Biochemist: The target is a WG repeat-containing protein from an unclassified Paenibacillus: MKIGDKFGFIDKSGTTVIDVKYDEALDFHNGLAPVKVSEKWGYINKSGEWEIQPQYEDAQPFSEGLAAIQTGSKWGFIDYKGTLEIQPSFDKAKSFTGGLAAVQVGDWKWGYLNKKGEFQIKPAYYLAEPFTAGIANVRVGWEGEGPDSGYIDVNGNYIWTLSR

The starting minibinder is: MELYPLRVSRDRDKRRASVGGSPFADASREEGEPVVVKVDNEELKRRYFVTFDSDGRLVDVRSEPL

Here is the predicted structure of the unmutated complex.
Amino acid sequence: MKIGDKFGFIDKSGTTVIDVKYDEALDFHNGLAPVKVSEKWGYINKSGEWEIQPQYEDAQPFSEGLAAIQTGSKWGFIDYKGTLEIQPSFDKAKSFTGGLAAVQVGDWKWGYLNKKGEFQIKPAYYLAEPFTAGIANVRVGWEGEGPDSGYIDVNGNYIWTLSR
Amino acid sequence: MELYPLRVSRDRDKRRASVGGSPFADASREEGEPVVVKVDNEELKRRYFVTFDSDGRLVDVRSEPL
Repeated sequence: MKIGDKFGFIDKSGTTVIDVKYDEALDFHNGLAPVKVSEKWGYINKSGEWEIQPQYEDAQPFSEGLAAIQTGSKWGFIDYKGTLEIQPSFDKAKSFTGGLAAVQVGDWKWGYLNKKGEFQIKPAYYLAEPFTAGIANVRVGWEGEGPDSGYIDVNGNYIWTLSR
Repeated sequence: MELYPLRVSRDRDKRRASVGGSPFADASREEGEPVVVKVDNEELKRRYFVTFDSDGRLVDVRSEPL
């Protein structure tokens, strides 16, 4: 049993709504929050009831209708019912923003998936940040040639670059 | 109603808290029977007072505007 920090949930005024009992907890999004108990992540509603039972090795908050979850060391995406919409096959994953999610294939290559699980921007980057307002910061690693970083649009076209 | 994660240390030797992803705040160095950790959340514009009893259990949370 882990000794240390525990999580609960309060309202804005500080009133406890869900008692302190989870090993990890992230923010509520669309009425669900990922929480960890007994080494597994699941999702609770605002009453503290399980909507998706603890079963994942890792989990992120829902964003744009999908949540990244880790099963069998690979990341995929589920809907609000816990149904796999994008099968676990990625080494890392970030949340959907602007209709796209950054995912890592292999040890270092990041690309961006649409919600159908298709690459809208093929894996090419050492670092890839989530899209914000149609723009994402990316970095080409040492295996790539040329500029270190820049900003891309949702089609992968550079808007602005930082070169050496 | 919006809910925010409350993270608390349950260690008697290390009492700290965080609200809504704020940086951890530690208890003041001076002891008193109840330990109160003051946690500022700039996004919410509120200051939280997280109170622990002598056993390290959370017994109260209150807040005021920053």

Structural biologist: Every structure and binding outcome here is a prediction, with no experimental measurement behind it.

Biochemist: Quick sanity check on Tyr4Phe: gain, loss, or wash?

Structural biologist: A predicted wash, so the starting design remains the incumbent. Tyr4, on the binder's first strand, pairs its backbone with target Ile10 and rests against target Asp11 and Lys12. Phenylalanine does the same, which suggests that the hydroxyl adds little.

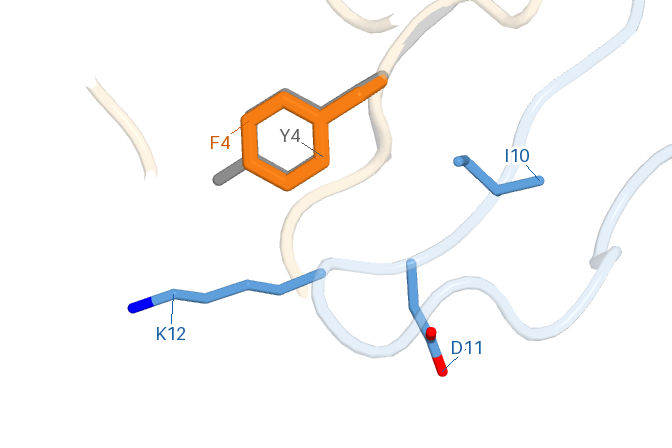
Tyr4Phe beside target Ile10, Asp11 and Lys12, with the old side chain gray, the new one orange and target residues blue. Only one of the repeated predictions is pictured each time, with dashes for its possible hydrogen bonds; the text follows the consensus of the predictions, so the two can differ.

Biochemist: Would Pro5Arg/Asp13Gly/Glu30Val help or hurt the interaction with the target?

Structural biologist: Help, by prediction, and this mutant becomes the incumbent. Pro5, on the first strand, touches target Phe9 and Asp27. Arginine keeps both, reaches target Ala25 and Leu26, hydrogen-bonds to the Ala25 backbone and forms a salt bridge with Asp27. Loop positions 13 and 30 make no lasting contact before or after.

Elsewhere, binder Leu6 and Leu58 take over from Val8 against target Val20, and binder Asp11 meets target Lys2. Binder Leu3 leaves target Asp11, and binder Arg16 loses its salt bridge to target Asp5. Arg5 is a plausible contributor, but the three replacements can't be separated.

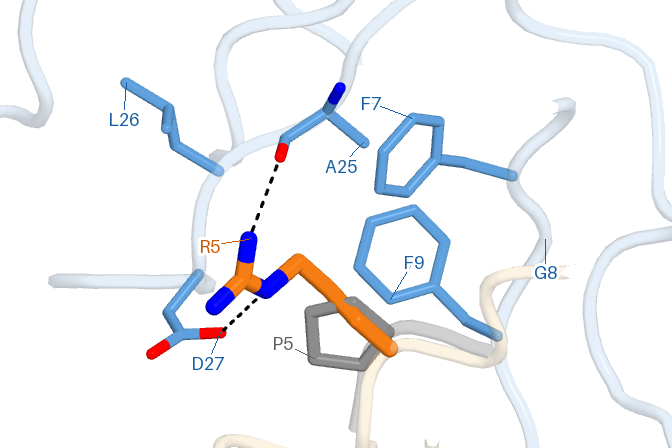
Pro5Arg with target Phe9, Ala25, Leu26 and Asp27.

Biochemist: Categorise Arg5Lys: affinity-enhancing, affinity-reducing, or affinity-neutral.

Structural biologist: Affinity-enhancing, as modelled, so Lys5 is carried forward. Lysine gives up target Leu26 and the Asp27 salt bridge, keeps Phe9, Ala25 and the backbone hydrogen bond, and adds target Phe7. Its slimmer tip may fit better beside the two aromatic rings, and the salt bridge appears dispensable.

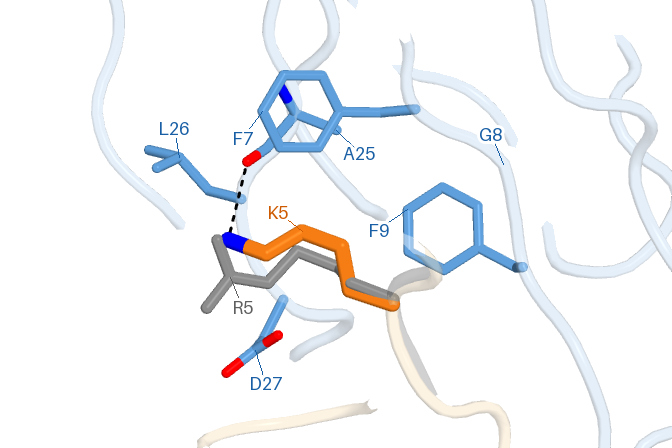
Arg5Lys with target Phe7, Phe9, Ala25 and Asp27.

Biochemist: Assuming Leu3Phe/Arg7Ser/Val61Phe were built, would it beat the incumbent at binding?

Structural biologist: Probably not; it is predicted to fall far short. In the incumbent, loop residue Leu3 nestles among target Phe9, Val17, Phe28 and Lys46. First-strand Arg7 lies against target Phe7 and forms a salt bridge with target Asp5, while sixth-strand Val61 covers target Gly14. The mutant has no reliable placement, so crowding by the rings and loss of the charge pair are only possibilities.

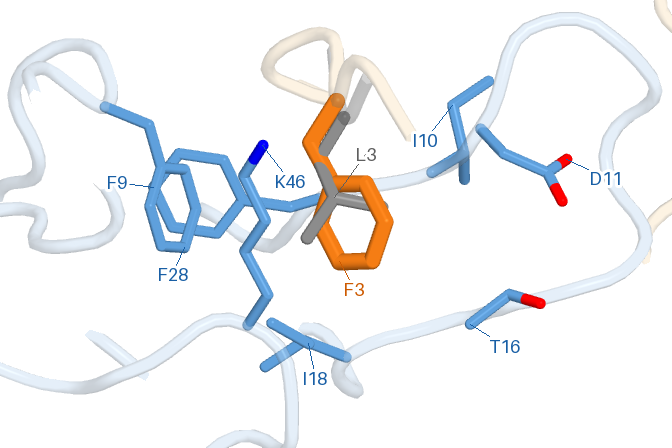
Leu3Phe with target Phe9, Phe28 and Lys46.

Biochemist: Is Leu6Asn/Ser63Phe a gain, a loss, or a wash?

Structural biologist: A large predicted loss. First-strand Leu6 pairs its backbone with target Gly8 and contacts target Ile10 and Val20; sixth-strand Ser63 hydrogen-bonds to the backbone of target Ser13. How the mutant would sit is uncertain. Either a polar amide on a greasy patch or a bulky ring in place of a hydroxyl could be responsible.

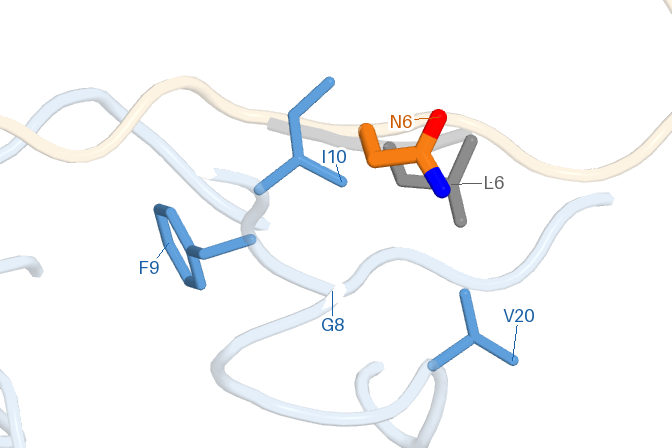
Leu6Asn with target Gly8, Ile10 and Val20.

Biochemist: Would Tyr4Glu/Leu58Lys help or hurt?

Structural biologist: Hurt badly, the prediction says, and it leaves the binding arrangement unresolved. Glutamate would put a negative charge where the binder's ring meets target Asp11, and lysine a positive one where loop residue Leu58 meets hydrophobic target Val20. Either might be unwelcome.

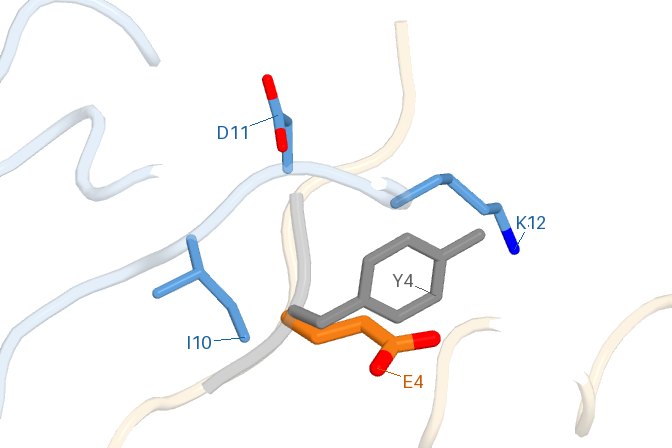
Tyr4Glu with target Ile10, Asp11 and Lys12.

Biochemist: How would you categorise Leu3Asn: enhancing, reducing, or neutral?

Structural biologist: Strongly affinity-reducing, as computed. Asparagine still reaches target Phe9, Phe28 and Lys46, even adding a hydrogen bond to the Lys46 backbone, but loses target Val17. Binder Met1 also leaves Val17, and binder Ser9 leaves target Asp5. I infer that a new hydrogen bond can't make up for removing leucine from this largely hydrophobic pocket.

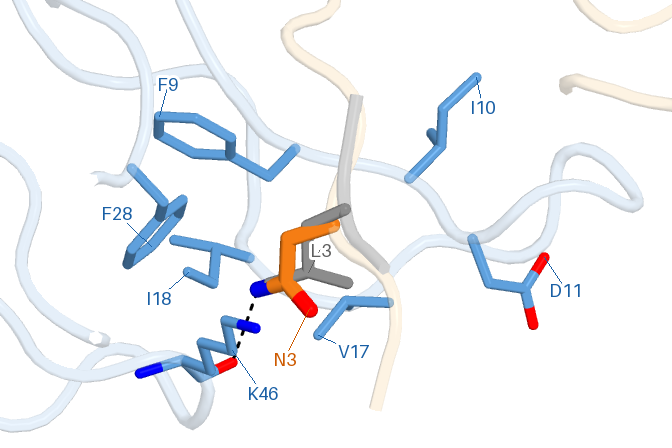
Leu3Asn with target Phe9, Val17, Phe28 and Lys46.

Biochemist: If Leu3Met/Lys5Glu were built, would it beat the incumbent?

Structural biologist: Probably not; it is expected to do far worse, and no trustworthy complex emerges. Methionine keeps binder position 3 hydrophobic but changes its shape. Glutamate can't donate lysine's hydrogen bond to target Ala25 and might be repelled by target Asp27. The charge reversal is suspect, though it isn't tested alone.

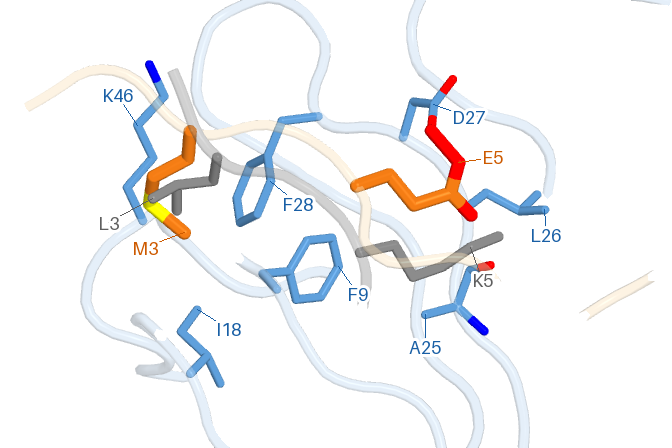
Leu3Met/Lys5Glu with target Phe9, Ala25, Asp27 and Phe28.

Biochemist: Quick check on Ser63Asn: gain, loss, or wash?

Structural biologist: A predicted loss, and a large one. The binder's serine hydrogen-bonds to the backbone of target Ser13, whereas the mutant can't be placed with confidence. Asparagine is also polar, so perhaps this spot depends on serine's small size and particular geometry.

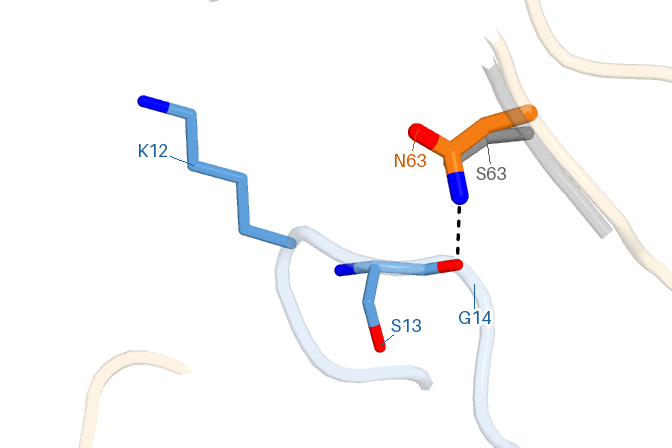
Ser63Asn with target Lys12, Ser13 and Gly14.

Biochemist: Does Leu3Thr/Leu44Ile help or hurt the interaction?

Structural biologist: It is predicted to hurt greatly, with no dependable view of the new contacts. Threonine is shorter and more polar than leucine and may underfill the pocket by target Phe9 and Phe28. Binder Leu44, in a loop, only grazes target Lys12, but its replacement could matter too.

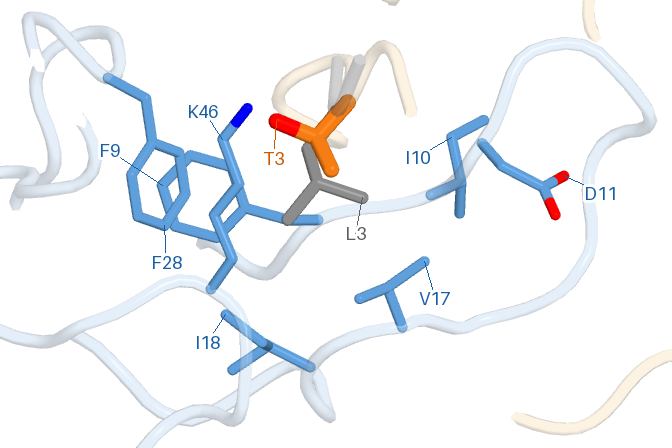
Leu3Thr with target Phe9, Val17, Phe28 and Lys46.

Biochemist: Categorise Leu44Lys for me.

Structural biologist: Sharply affinity-reducing in the prediction, and the mutant finds no convincing position. A new positive charge near target Lys12 might be unfavorable, but leucine's marginal contact doesn't explain so large an effect.

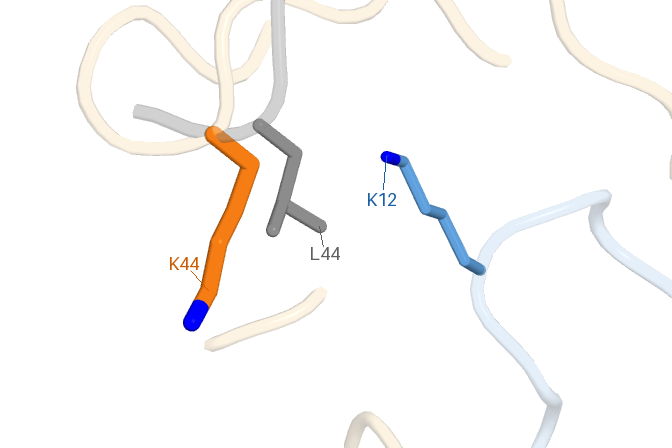
Leu44Lys with target Lys12.

Biochemist: Would Leu6Val/Phe24Pro/Tyr48Ile, once built, outdo the incumbent?

Structural biologist: Probably not; modelled binding is far poorer and the geometry uncertain. Tyr48, on the binder's fifth strand, lies across target Ile10, Lys12 and Gly14 and hydrogen-bonds to the Lys12 backbone, which an isoleucine side chain can't do. Valine shortens position 6's reach toward target Ile10 and Val20, and proline constrains a loop where Phe24 just brushes target Asp5. Any of these could contribute.

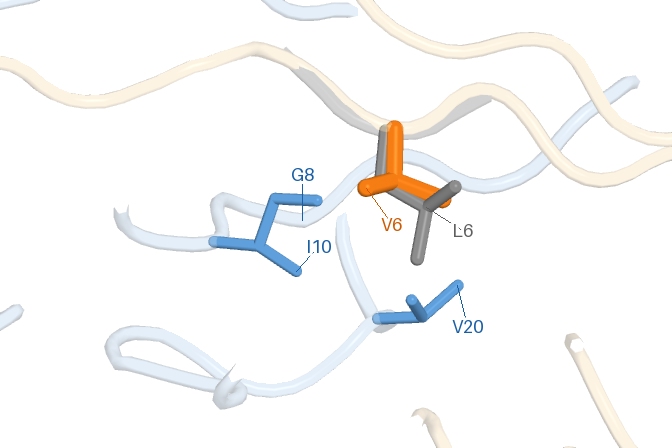
Leu6Val with target Gly8, Ile10 and Val20.

Biochemist: Leu3Glu/Arg62Lys: gain, loss, or wash?

Structural biologist: A heavy computed loss, without a credible bound arrangement. Burying a carboxylate in the pocket that holds binder Leu3 would probably be costly. Sixth-strand Arg62 hardly reaches target Ser13 and lysine preserves its charge, so that replacement looks milder, though its share is unknown.

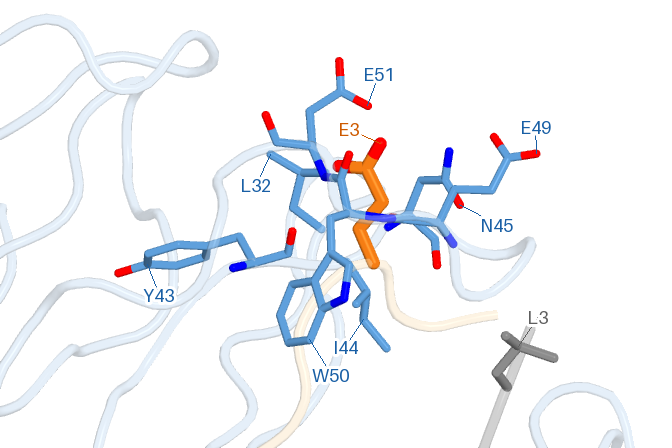
Leu3Glu, with the mutant laid onto the earlier design's pose, and target Leu32, Tyr43, Ile44 and Trp50.

Biochemist: Would Lys5Leu/Ser63Val help or hurt?

Structural biologist: Hurt, by a wide predicted margin. Both new side chains are nonpolar, so neither can reproduce the side-chain hydrogen bonds to the target backbone at Ala25 and Ser13. That is a chemical inference, since the mutant's placement is too doubtful to read.

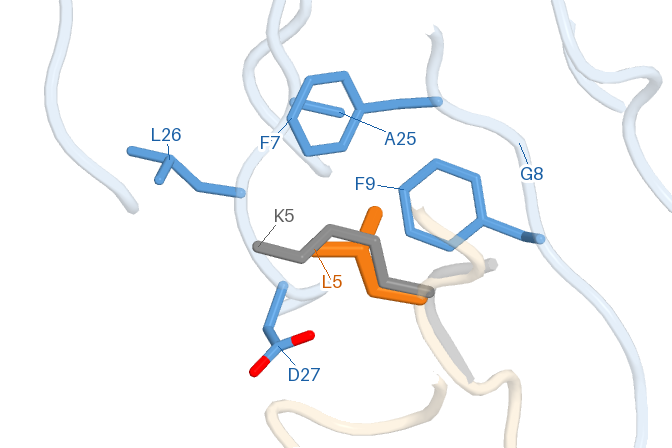
Lys5Leu with target Phe7, Phe9, Ala25 and Asp27.

Biochemist: Is Tyr4Leu/Lys5Val/Arg46Tyr affinity-enhancing, affinity-reducing, or affinity-neutral?

Structural biologist: Affinity-reducing, by prediction. Binder Leu4 keeps the backbone pairing with target Ile10 but loses the ring's contacts with Asp11 and Lys12. Binder Val5 retains target Phe7 and Phe9 and adds Asp27, but loses Ala25 and its hydrogen bond. Fifth-strand Tyr46 leans on target Lys12 as arginine does, and binder Ser63 gains packing against target Ser13. The losses at positions 4 and 5 may outweigh those additions.

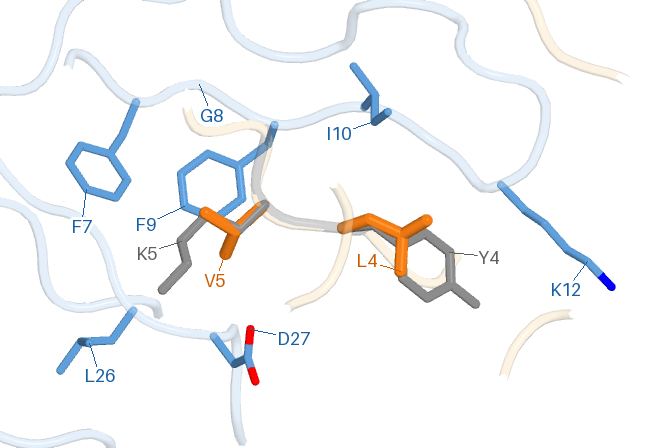
Tyr4Leu/Lys5Val with target Phe7, Phe9, Ile10, Lys12 and Asp27.

Biochemist: Assuming Arg12Gly/Arg29Val were built, would it beat the incumbent?

Structural biologist: Most likely, yes; it is predicted to bind better, and both replacements are kept. Neither loop arginine has a persistent target contact. Afterwards, binder Gly12 just skims target Met1 and Val29 still has no steady partner. The contacts don't explain the gain, though loop flexibility or reduced positive charge might play a part.

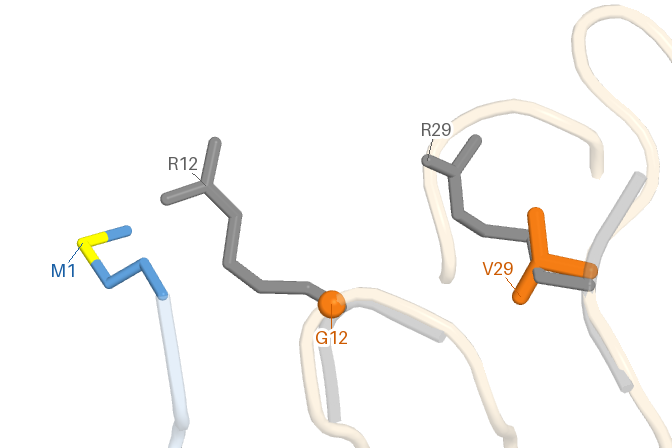
Arg12Gly/Arg29Val with target Met1.

Biochemist: Quick sanity check on Lys5His/Val19Pro: gain, loss, or wash?

Structural biologist: A large modelled loss, with the docking left in doubt. The incumbent's Lys5 now touches target Leu26 as well as Phe7, Phe9 and Ala25, and histidine may be too short to hydrogen-bond to Ala25. Binder Val19 meets target Ile10 from the second strand, where proline, lacking a backbone NH, could disrupt the sheet.

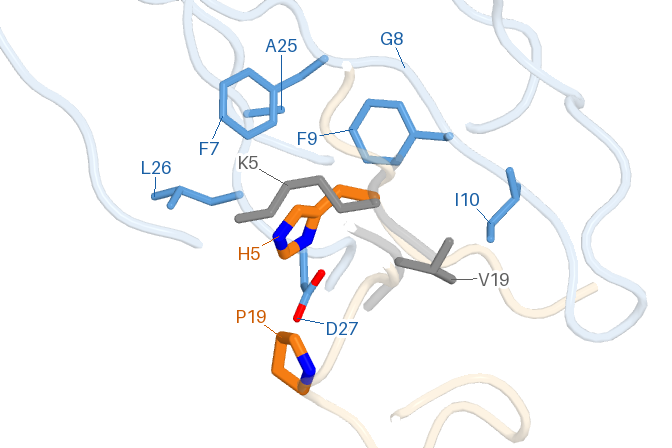
Lys5His/Val19Pro with target Phe7, Phe9, Ile10 and Ala25.

Biochemist: Would Arg7Lys/Val8Asn/Leu44Tyr help or hurt?

Structural biologist: It is expected to hurt severely, and no clear binding mode appears. Lysine preserves the charge facing target Asp5. Binder Val8 pairs its backbone with target Lys6 and rests against it, and asparagine generally suits a strand less well. Tyrosine adds bulk to the loop near target Lys12. This mutant alone can't separate those effects.

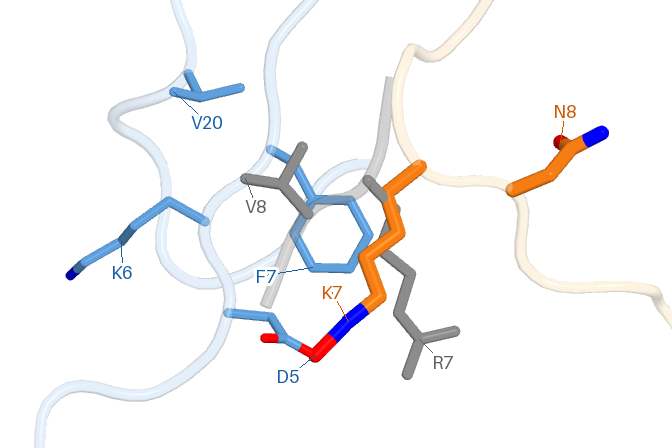
Arg7Lys/Val8Asn with target Asp5, Lys6, Phe7 and Val20.

Biochemist: Categorise Arg7Lys on its own.

Structural biologist: Affinity-neutral, as predicted, so the incumbent keeps Arg7. Lysine maintains the contacts with target Asp5 and Phe7, including the salt bridge. Either positive side chain seems to serve, which points to Val8Asn, Leu44Tyr or the combination as the previous mutant's problem.

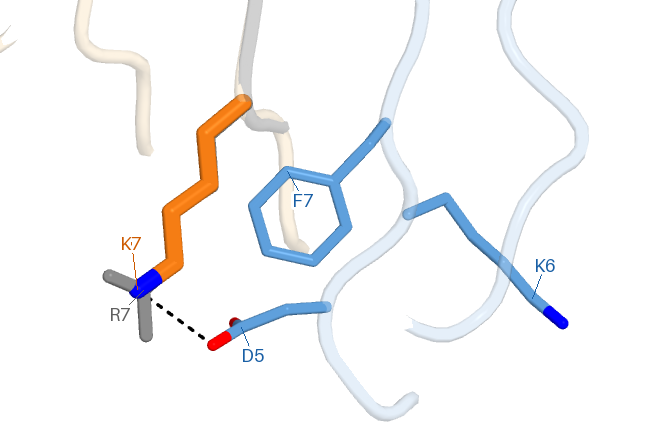
Arg7Lys with target Asp5, Lys6 and Phe7.

Biochemist: Which design comes out best overall?

Structural biologist: The one carrying Pro5Lys/Arg12Gly/Asp13Gly/Arg29Val/Glu30Val. It is predicted to bind far better than the start, with a confidently modelled interface. Its sequence is: MELYKLRVSRDGGKRRASVGGSPFADASVVEGEPVVVKVDNEELKRRYFVTFDSDGRLVDVRSEPL

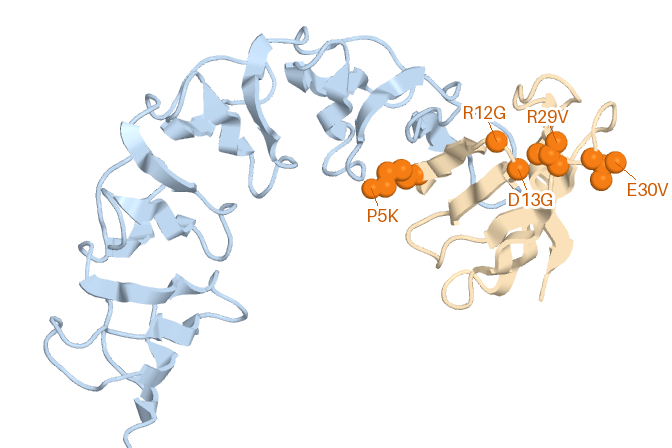
The whole final complex, with the target pale blue, the binder pale orange and side chains that differ from the start as orange spheres.

Biochemist: So what does this target want from a binder?

Structural biologist: The predictions favor a strand laid alongside the target's own, with binder positions 4, 6, 8 and 10 pairing backbone to backbone with target Ile10, Gly8, Lys6 and Ile3. Along that stretch they favor leucine at 3 for the pocket by target Phe9, Val17 and Phe28, and tyrosine or phenylalanine at 4. At 5 they prefer lysine to arginine, lying by target Phe7 and Phe9 and reaching the Ala25 backbone. At 7, either arginine or lysine can meet target Asp5.

Further along the binder, they favor serine at 63 against target Ser13 and, for unclear reasons, leucine at 44. Hydrophobic Leu6, Val8, Val19, Leu58 and Val61, together with Tyr48, also look worth keeping, although that evidence comes from combined replacements. The same caution applies to the loop glycines at 12 and 13 and valines at 29 and 30.

The predictions argue most directly against asparagine at 3 or 63 and lysine at 44. More tentatively, they discourage acidic side chains at 3 to 5, shorter or nonpolar ones at 5, polar ones on the hydrophobic contacts, and proline in the second strand.